# Nanobody mutations against a bacterial HTH hxlR-type domain-containing protein

Target, an HTH hxlR-type domain-containing protein: MPGRPVRGSDTGRPLMAALDLFGRRWVLRIVWELRDGPVGFRALQQRCDNMSSSVLRQRLTELLEARIVTQQPDTTYTLSELGHEAHQALRPLADWSEKWSQP

Starting nanobody binder, numbered sequentially: QVQLVESGGGLVQAGDSLRLSCAASGRTFSLTYMGWFRQAPGKERERVASILTGSGRTDYADSVKGRFTISRDNAKRTLYLQMNTLKPEDTAVYYCAATDDDQEHYWGQGTQVTVSS

The two are predicted to dock like this:
């Protein structure tokens, strides 16, 4: 895309940009916890092992900017259309990781 | 750039049904989310039901699952809330709300629903 870096932040290749985002601490956990509908900030924090408010806020900002998450009029967070598609796309990897973790 | 106007509220008896409408005007094609919220006296506003405008994916508060249904008309300009088996606990001002693709939020003025025993 015009204006996108080819290197550095990995915004030049879509797959690498997705892997960079989803590889950040808590990002995949947040997407998972939002899979079943809107969740408020405090409830999401609790579901994510009581991570610090500053980290949660930073991750939500990143997910909002990536259009994976949206904030609703009641200030709750939910997955966007793209966020639901990303969750679906990640499900086979999650399933494989359960197999990988077994003896 | 979006205006939302609710209608269809009123006084009904427990066990009755009621259908709320929300007419959307303006740049309605940019909306990505629509929903119904309610606020009872002395309580905080709570989510009742919501719908994603692309996929049609819906979500409901536990207190209304199986009784309420959110839907949109074919023109995608009117949001509905079908409320069946109404209870006195459903008494509230009901608000239509929406979010556009720039994350701007819009609220209607509200319509009163009163359910008597």
């Amino acid at each position: 895309m015009p204006g996108r870096p080819v290197r550095g932040s990995d915004t030049g290749r879509p797959l690498m940009a997705a892997l960079d985002l989803f590889g950040r601490r808590w990002v995949l956990r947040i997407v998972w916890e939002l899979r079943d509908g809107p969740v408020g900030f405090r409830a999401l924090q609790q579901r994510c092992d009581n991570m610090s408010s500053s980290v949660l806020r930073q991750r939500l900002t990143e997910l909002l900017e990536a259009r994976i998450v949206t904030q609703q009029p009641d200030t709750t967070y939910t997955l966007s259309e793209l966020g639901h598609e990303a969750h679906q796309a990640l499900r086979p990897l999650a399933d494989w990781s359960e197999k990988w973790s077994q003896p | 750039q979006v205006q939302l106007v609710e209608s269809g509220g009123g006084l009904v008896q427990a066990g009755d049904s009621l259908r709320l409408s929300c007419a959307a005007s303006g740049r309605t094609f940019s909306l990505t989310y629509m929903g119904w919220f309610r606020q009872a006296p002395g309580k905080e506003r709570e989510r009742v039901a919501s719908i994603l405008t692309g996929s049609g994916r819906t979500d409901y508060a536990d207190s209304v699952k199986g009784r309420f249904t959110i839907s949109r008309d074919n023109a995608k300009r009117t949001l509905y809330l079908q409320m069946n088996t109404l209870k006195p606990e459903d008494t509230a001002v009901y608000y239509c709300a929406a979010t556009d693709d720039d994350q701007e939020h819009y609220w209607g003025q509200g319509t009163q629903v009163t359910v008597s025993s």

All structures and binding effects described here were predicted computationally, and none was measured.

## Round 1: D59W and D102N

Binder Asp59, in CDR2, lay against target Pro38, while Asp102, in CDR3, had no stable contact. The double mutant ranked better and became the working design. Trp59 still met Pro38, and Asn102 remained unengaged. Binder Arg47 gained a salt bridge to target Asp74, and binder Tyr33 exchanged target Pro73 for Thr78. An aromatic ring plausibly suits proline better than a carboxylate does, although the mutations were not separated.

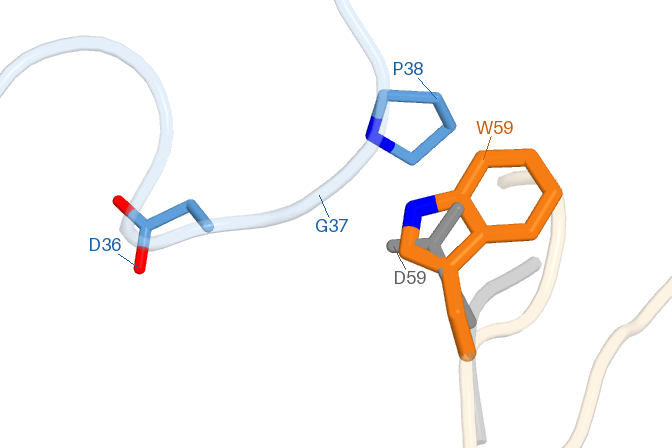
D59W beside target Asp36, Gly37 and Pro38, with the old side chain gray, the new one orange and target residues blue. Throughout, dashed lines are the polar contacts of just the one model drawn; only those that persist from model to model count as bonds in the text.

## Round 2: Y33L

Tyr33, in CDR1, rested on target Gln72 and Thr78. Leucine was computed to be favorable and was carried forward. It kept only Gln72, which binder Phe37 now also touched. Binder Thr99 gained a hydrogen bond to the target Gln71 backbone, and binder His105 shifted from Gln72 to Gln71. The smaller side chain may have let its neighbors settle against this strand.

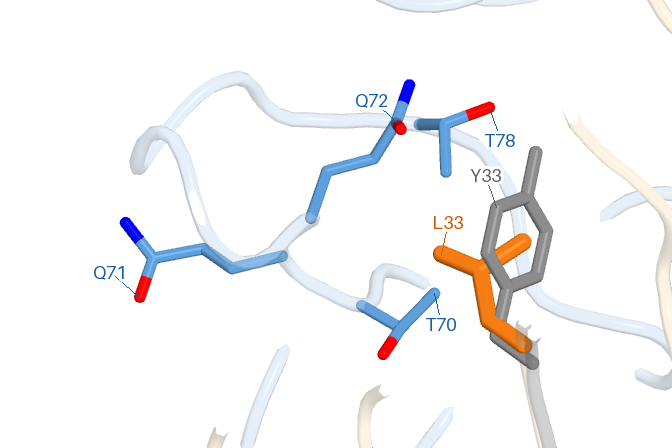
Y33L with target Thr70, Gln71, Gln72 and Thr78.

## Round 3: S50D and L52V

In CDR2, Ser50 grazed target Gln72 and Leu52 packed against target Glu81. The pair ranked far worse and was dropped. No reliable binding pose emerged, so contacts could not explain the result. A partly buried charge or a shortened hydrophobic side chain might have been responsible.

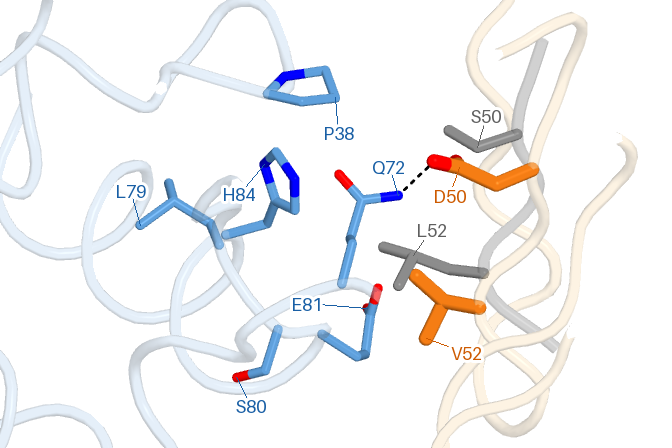
S50D and L52V with target Pro38, Gln72, Glu81 and neighbors.

## Round 4: Y106I

Tyr106, in CDR3, only brushed target Pro73. The ranking was essentially unchanged, and tyrosine was retained. Ile106 made no lasting contact, suggesting a peripheral position. Binder Gln103 gained contact with target Leu64, while Trp59 lost a hydrogen bond that it made to the target Asp36 backbone in the working design.

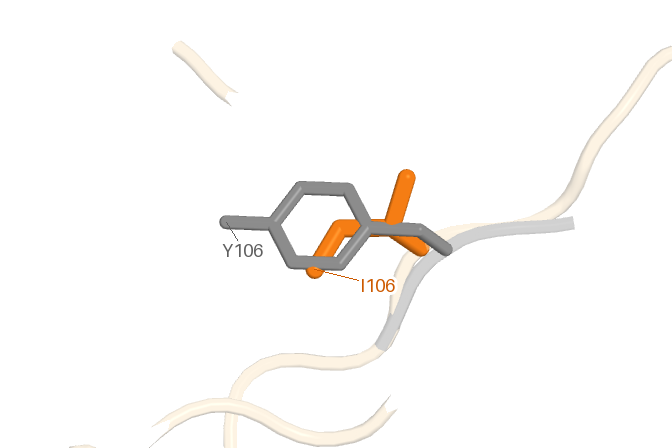
Y106I, with no target residue near enough to draw.

## Round 5: G56N

Gly56, in CDR2, made marginal contact with target Glu81. Asparagine was computed to be about neutral and was not adopted. It engaged Glu81 just as lightly, apparently adding little. The bond from binder Trp59 to target Asp36 again disappeared without evident cost.

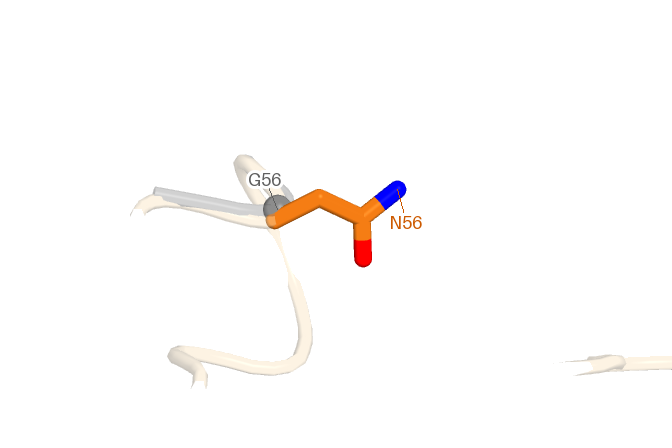
G56N, with no target residue within drawing range.

## Round 6: Q103H

Gln103, in CDR3, packed against target Thr70 and hydrogen-bonded to it and to the Gln71 backbone. The mutant ranked about level with the working design, which stayed in place. His103 gave up those interactions to lie against target Leu64, and binder Ser50 gained a hydrogen bond to target Gln72. The gains may have offset the losses.

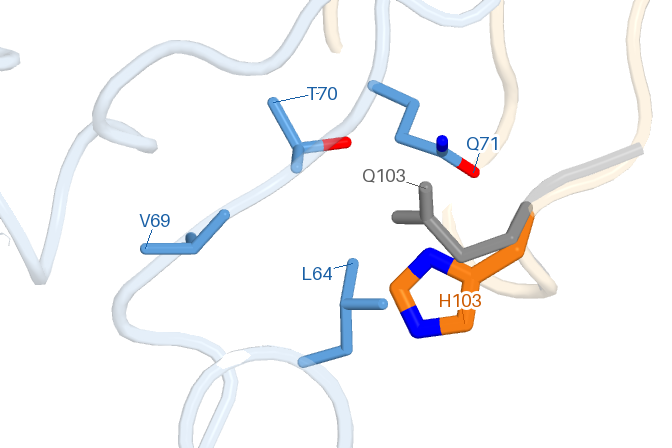
Q103H with target Leu64, Val69, Thr70 and Gln71.

## Round 7: L52H and H105L

Binder Leu52 contacted target Glu81, and His105, in CDR3, contacted target Gln71 and Pro73. The combination was computed to be strongly unfavorable and was discarded. His52 hydrogen-bonded to the target Leu79 backbone and touched Ser80, Glu81 and His84, whereas Leu105 kept only Pro73. Binder Ser50 again bonded to target Gln72. The added contacts may have concealed crowding or the cost of burying a polar ring.

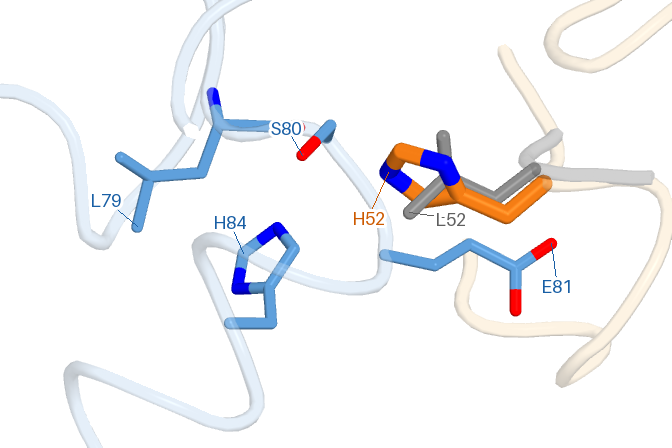
L52H with target Leu79, Ser80, Glu81 and His84.

## Round 8: H105L

Binder His105, which spanned target Gln71 and Pro73, was now replaced alone. This ranked worse, so histidine stayed. Leu105 lost Gln71, and binder Arg47 lost target Thr76, although binder Ser50 bonded to target Gln72 and binder Trp107 reached target Asp74. A flat, polar ring probably suits this glutamine-rich strand better than leucine. The larger decline in round 7 suggested that L52H had carried its own penalty.

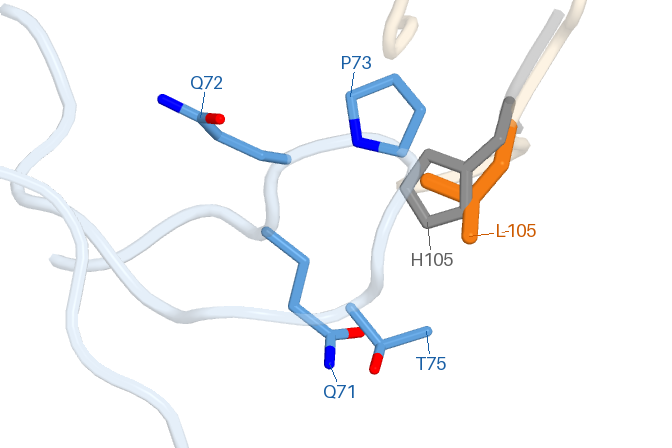
H105L with target Gln71, Gln72, Pro73 and Thr75.

## Round 9: W59L

Binder Trp59 covered target Gly37 and Pro38 and bonded to the Asp36 backbone. Leucine ranked far worse and was not kept. It touched only Gly37. Binder Arg47 lost its salt bridge to target Asp74, and binder His105 replaced Phe37 against target Gln72. Hydrophobicity alone thus seemed insufficient: the broad indole may both cover the loop and help position Arg47.

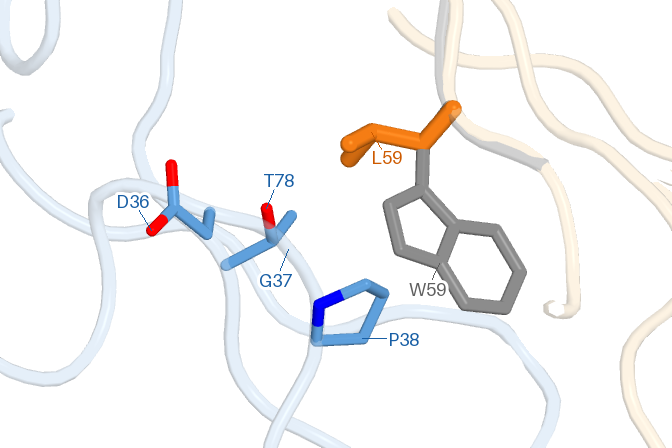
W59L with target Asp36, Gly37, Pro38 and Thr78.

## Round 10: L33H and S55N

Binder Leu33 lay against target Gln72, and Ser55, in CDR2, hydrogen-bonded to target Glu81 through both backbone and side chain. Together the mutations were computed to be highly unfavorable, and both were set aside. The complex could not be modelled with confidence, leaving the cause unresolved. Either a polar ring at 33 or a longer side chain at 55 could have disturbed the fit.

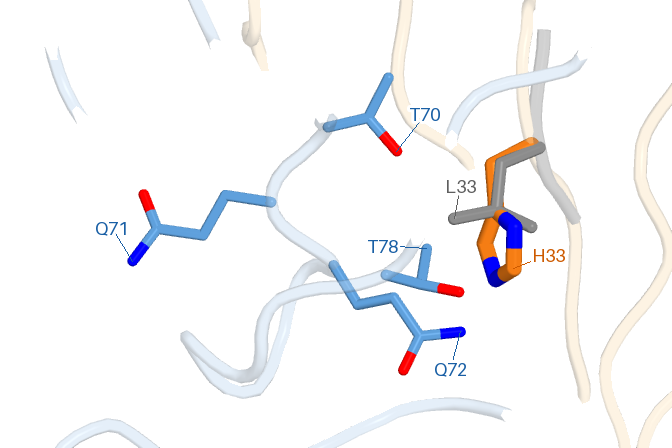
L33H with target Thr70, Gln71, Gln72 and Thr78.

## Round 11: S50N and G54R

Binder Ser50 scarcely reached target Gln72, while Gly54, in CDR2, made a backbone hydrogen bond to target Glu81. This variant ranked better and became the working design. Asn50 hydrogen-bonded to Gln72, and Arg54 kept the backbone bond while packing against Glu81. Asparagine's longer reach and a positive charge near an acidic helix could each have helped, although no new salt bridge appeared and neither mutation was tested alone.

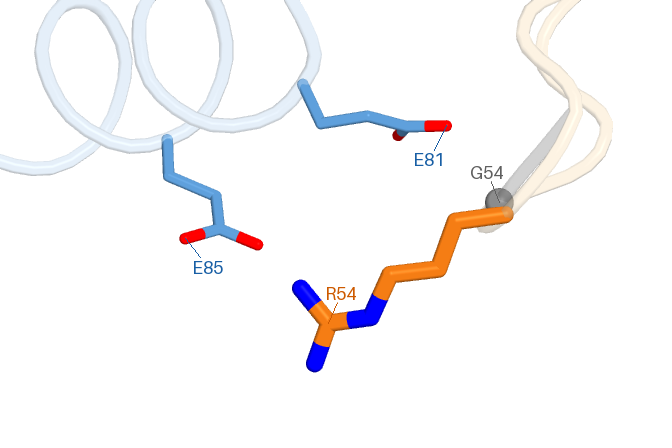
G54R with target Glu81 and Glu85.

## Round 12: L52I and R57K

Binder Leu52 packed against target Glu81, and Arg57, also in CDR2, lay against target His84 and hydrogen-bonded to it. These conservative mutations ranked far worse and were dropped. Ile52 still touched Glu81, but Lys57 contacted His84 without the bond. Binder Arg54 and Ser55 lost their hydrogen bonds to Glu81, with Ser55 merely resting on it. Isoleucine's branching or loss of the guanidinium group may have displaced the loop.

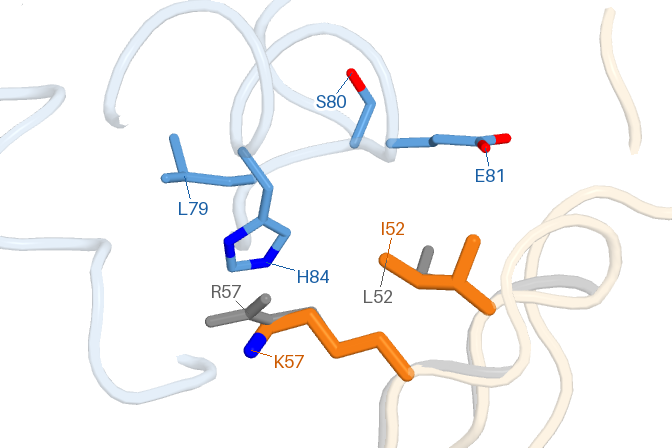
L52I and R57K with target Leu79, Ser80, Glu81 and His84.

## Round 13: N50D and S55D

Binder Asn50 hydrogen-bonded to target Gln72, and Ser55 to target Glu81. The computed effect was strongly unfavorable, leaving the working design unchanged. Asp50 kept its bond, while binder Phe37 moved from target Gln72 to Pro73. Asp55 kept the backbone bond but placed a negative charge beside Glu81 where a hydroxyl had bonded. Repulsion was a likely contributor, though a cost from Asp50 could not be excluded.

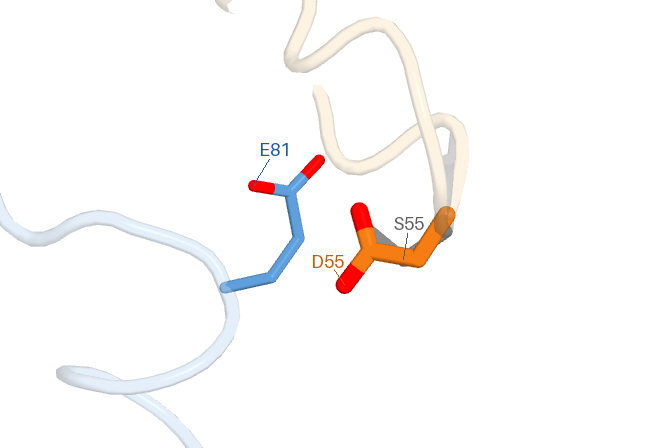
S55D with target Glu81.

## Round 14: Q103Y and H105L

Binder Gln103 bonded to target Thr70 and the Gln71 backbone, while His105 touched target Gln71 and Pro73. The pair ranked worse and was not adopted. Tyr103 bonded to the target Leu64 and Val69 backbones and packed against Leu64, Arg67 and Thr70. Binder Asp101 gained a backbone bond to Arg67, and binder Phe37 reached Pro73, but Leu105 again lost Gln71. Because H105L was unfavorable alone, tyrosine may simply have failed to compensate.

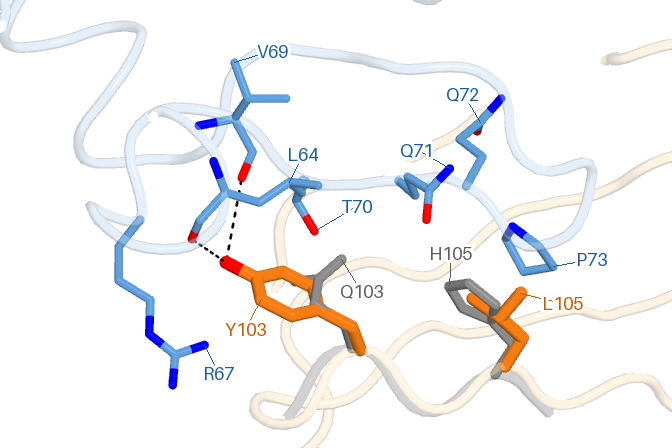
Q103Y and H105L with target Leu64, Arg67, Thr70, Gln71, Pro73 and neighbors.

## Round 15: N50T and S55R

Binder Asn50 and Ser55 made hydrogen bonds to target Gln72 and Glu81, respectively. Replacing both was computed to be unfavorable, and neither mutation was kept. Thr50 preserved the Gln72 bond and added packing. Arg55 formed a salt bridge with target Glu85 but lacked serine's side-chain bond to Glu81, and binder Arg54 lost its backbone bond there. The new ion pair may not have repaid the disruption around Glu81.

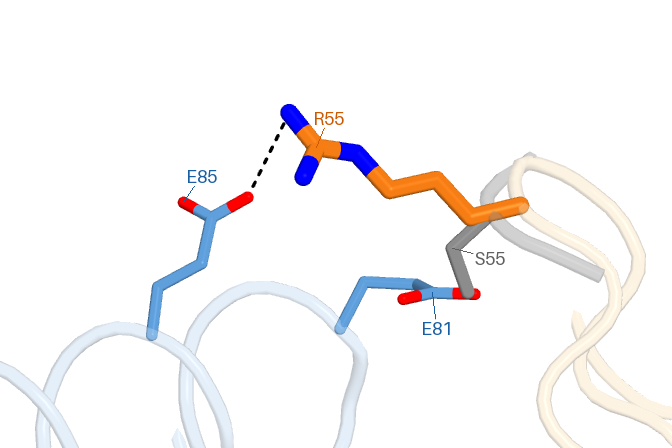
S55R with target Glu81 and Glu85.

## Round 16: R54L and W59D

Binder Arg54 packed against target Glu81 and bonded to it through the backbone, while Trp59 engaged target Asp36, Gly37 and Pro38. The variant ranked worse, so the working design stood. Leu54 preserved both interactions. Asp59 touched Gly37 and Pro38 but lost the Asp36 bond, and binder Arg47 lost target Thr76 and the Asp74 salt bridge. This echoed round 9 and pointed toward tryptophan removal, although losing the charge at 54 may also have mattered.

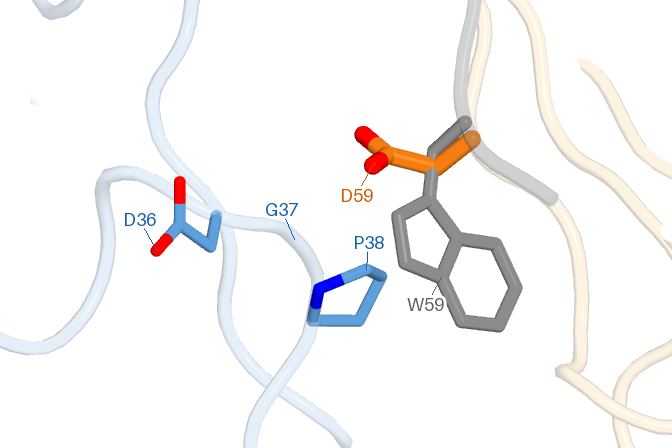
W59D with target Asp36, Gly37 and Pro38.

## Final design and target preferences

The best design, from round 11, carried Y33L, S50N, G54R, D59W and D102N. It ranked far better than the starting nanobody, and its interface was predicted with confidence.

Final sequence: QVQLVESGGGLVQAGDSLRLSCAASGRTFSLTLMGWFRQAPGKERERVANILTRSGRTWYADSVKGRFTISRDNAKRTLYLQMNTLKPEDTAVYYCAATDDNQEHYWGQGTQVTVSS

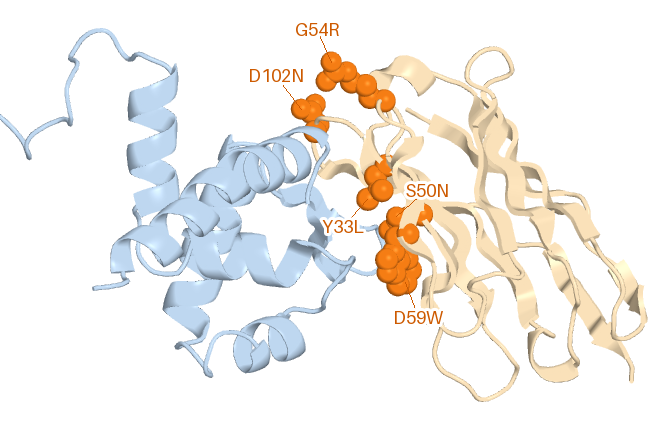
The final complex, with the target pale blue, the binder pale orange and side chains that differ from the start as orange spheres.

At the target's Asp36–Pro38 loop, the predictions favored tryptophan at binder position 59, accompanied by a salt bridge from framework Arg47 to target Asp74. Along target Thr70–Pro73, they favored leucine over tyrosine at binder 33 and histidine over leucine at 105. Binder Asn50, Thr99 and Gln103 supplied neutral hydrogen-bonding groups there, while Phe37, Ala97 and Trp107 provided packing.

At the helix bearing target Glu81 and His84, the favored arrangement combined binder Leu52, backbone bonds from 54 and 55, the small hydroxyl of Ser55, and Arg57. These preferences were less certain because the positions changed only in paired mutations. Binder positions 56, 103 and 106 each tolerated the single substitution tried.

The predictions argued against smaller side chains at binder 59, acidic residues at 50 or 55, and bulk or branching that might disturb the hydrogen bonds to target Glu81. Extra contacts, even a salt bridge, did not by themselves improve predicted binding.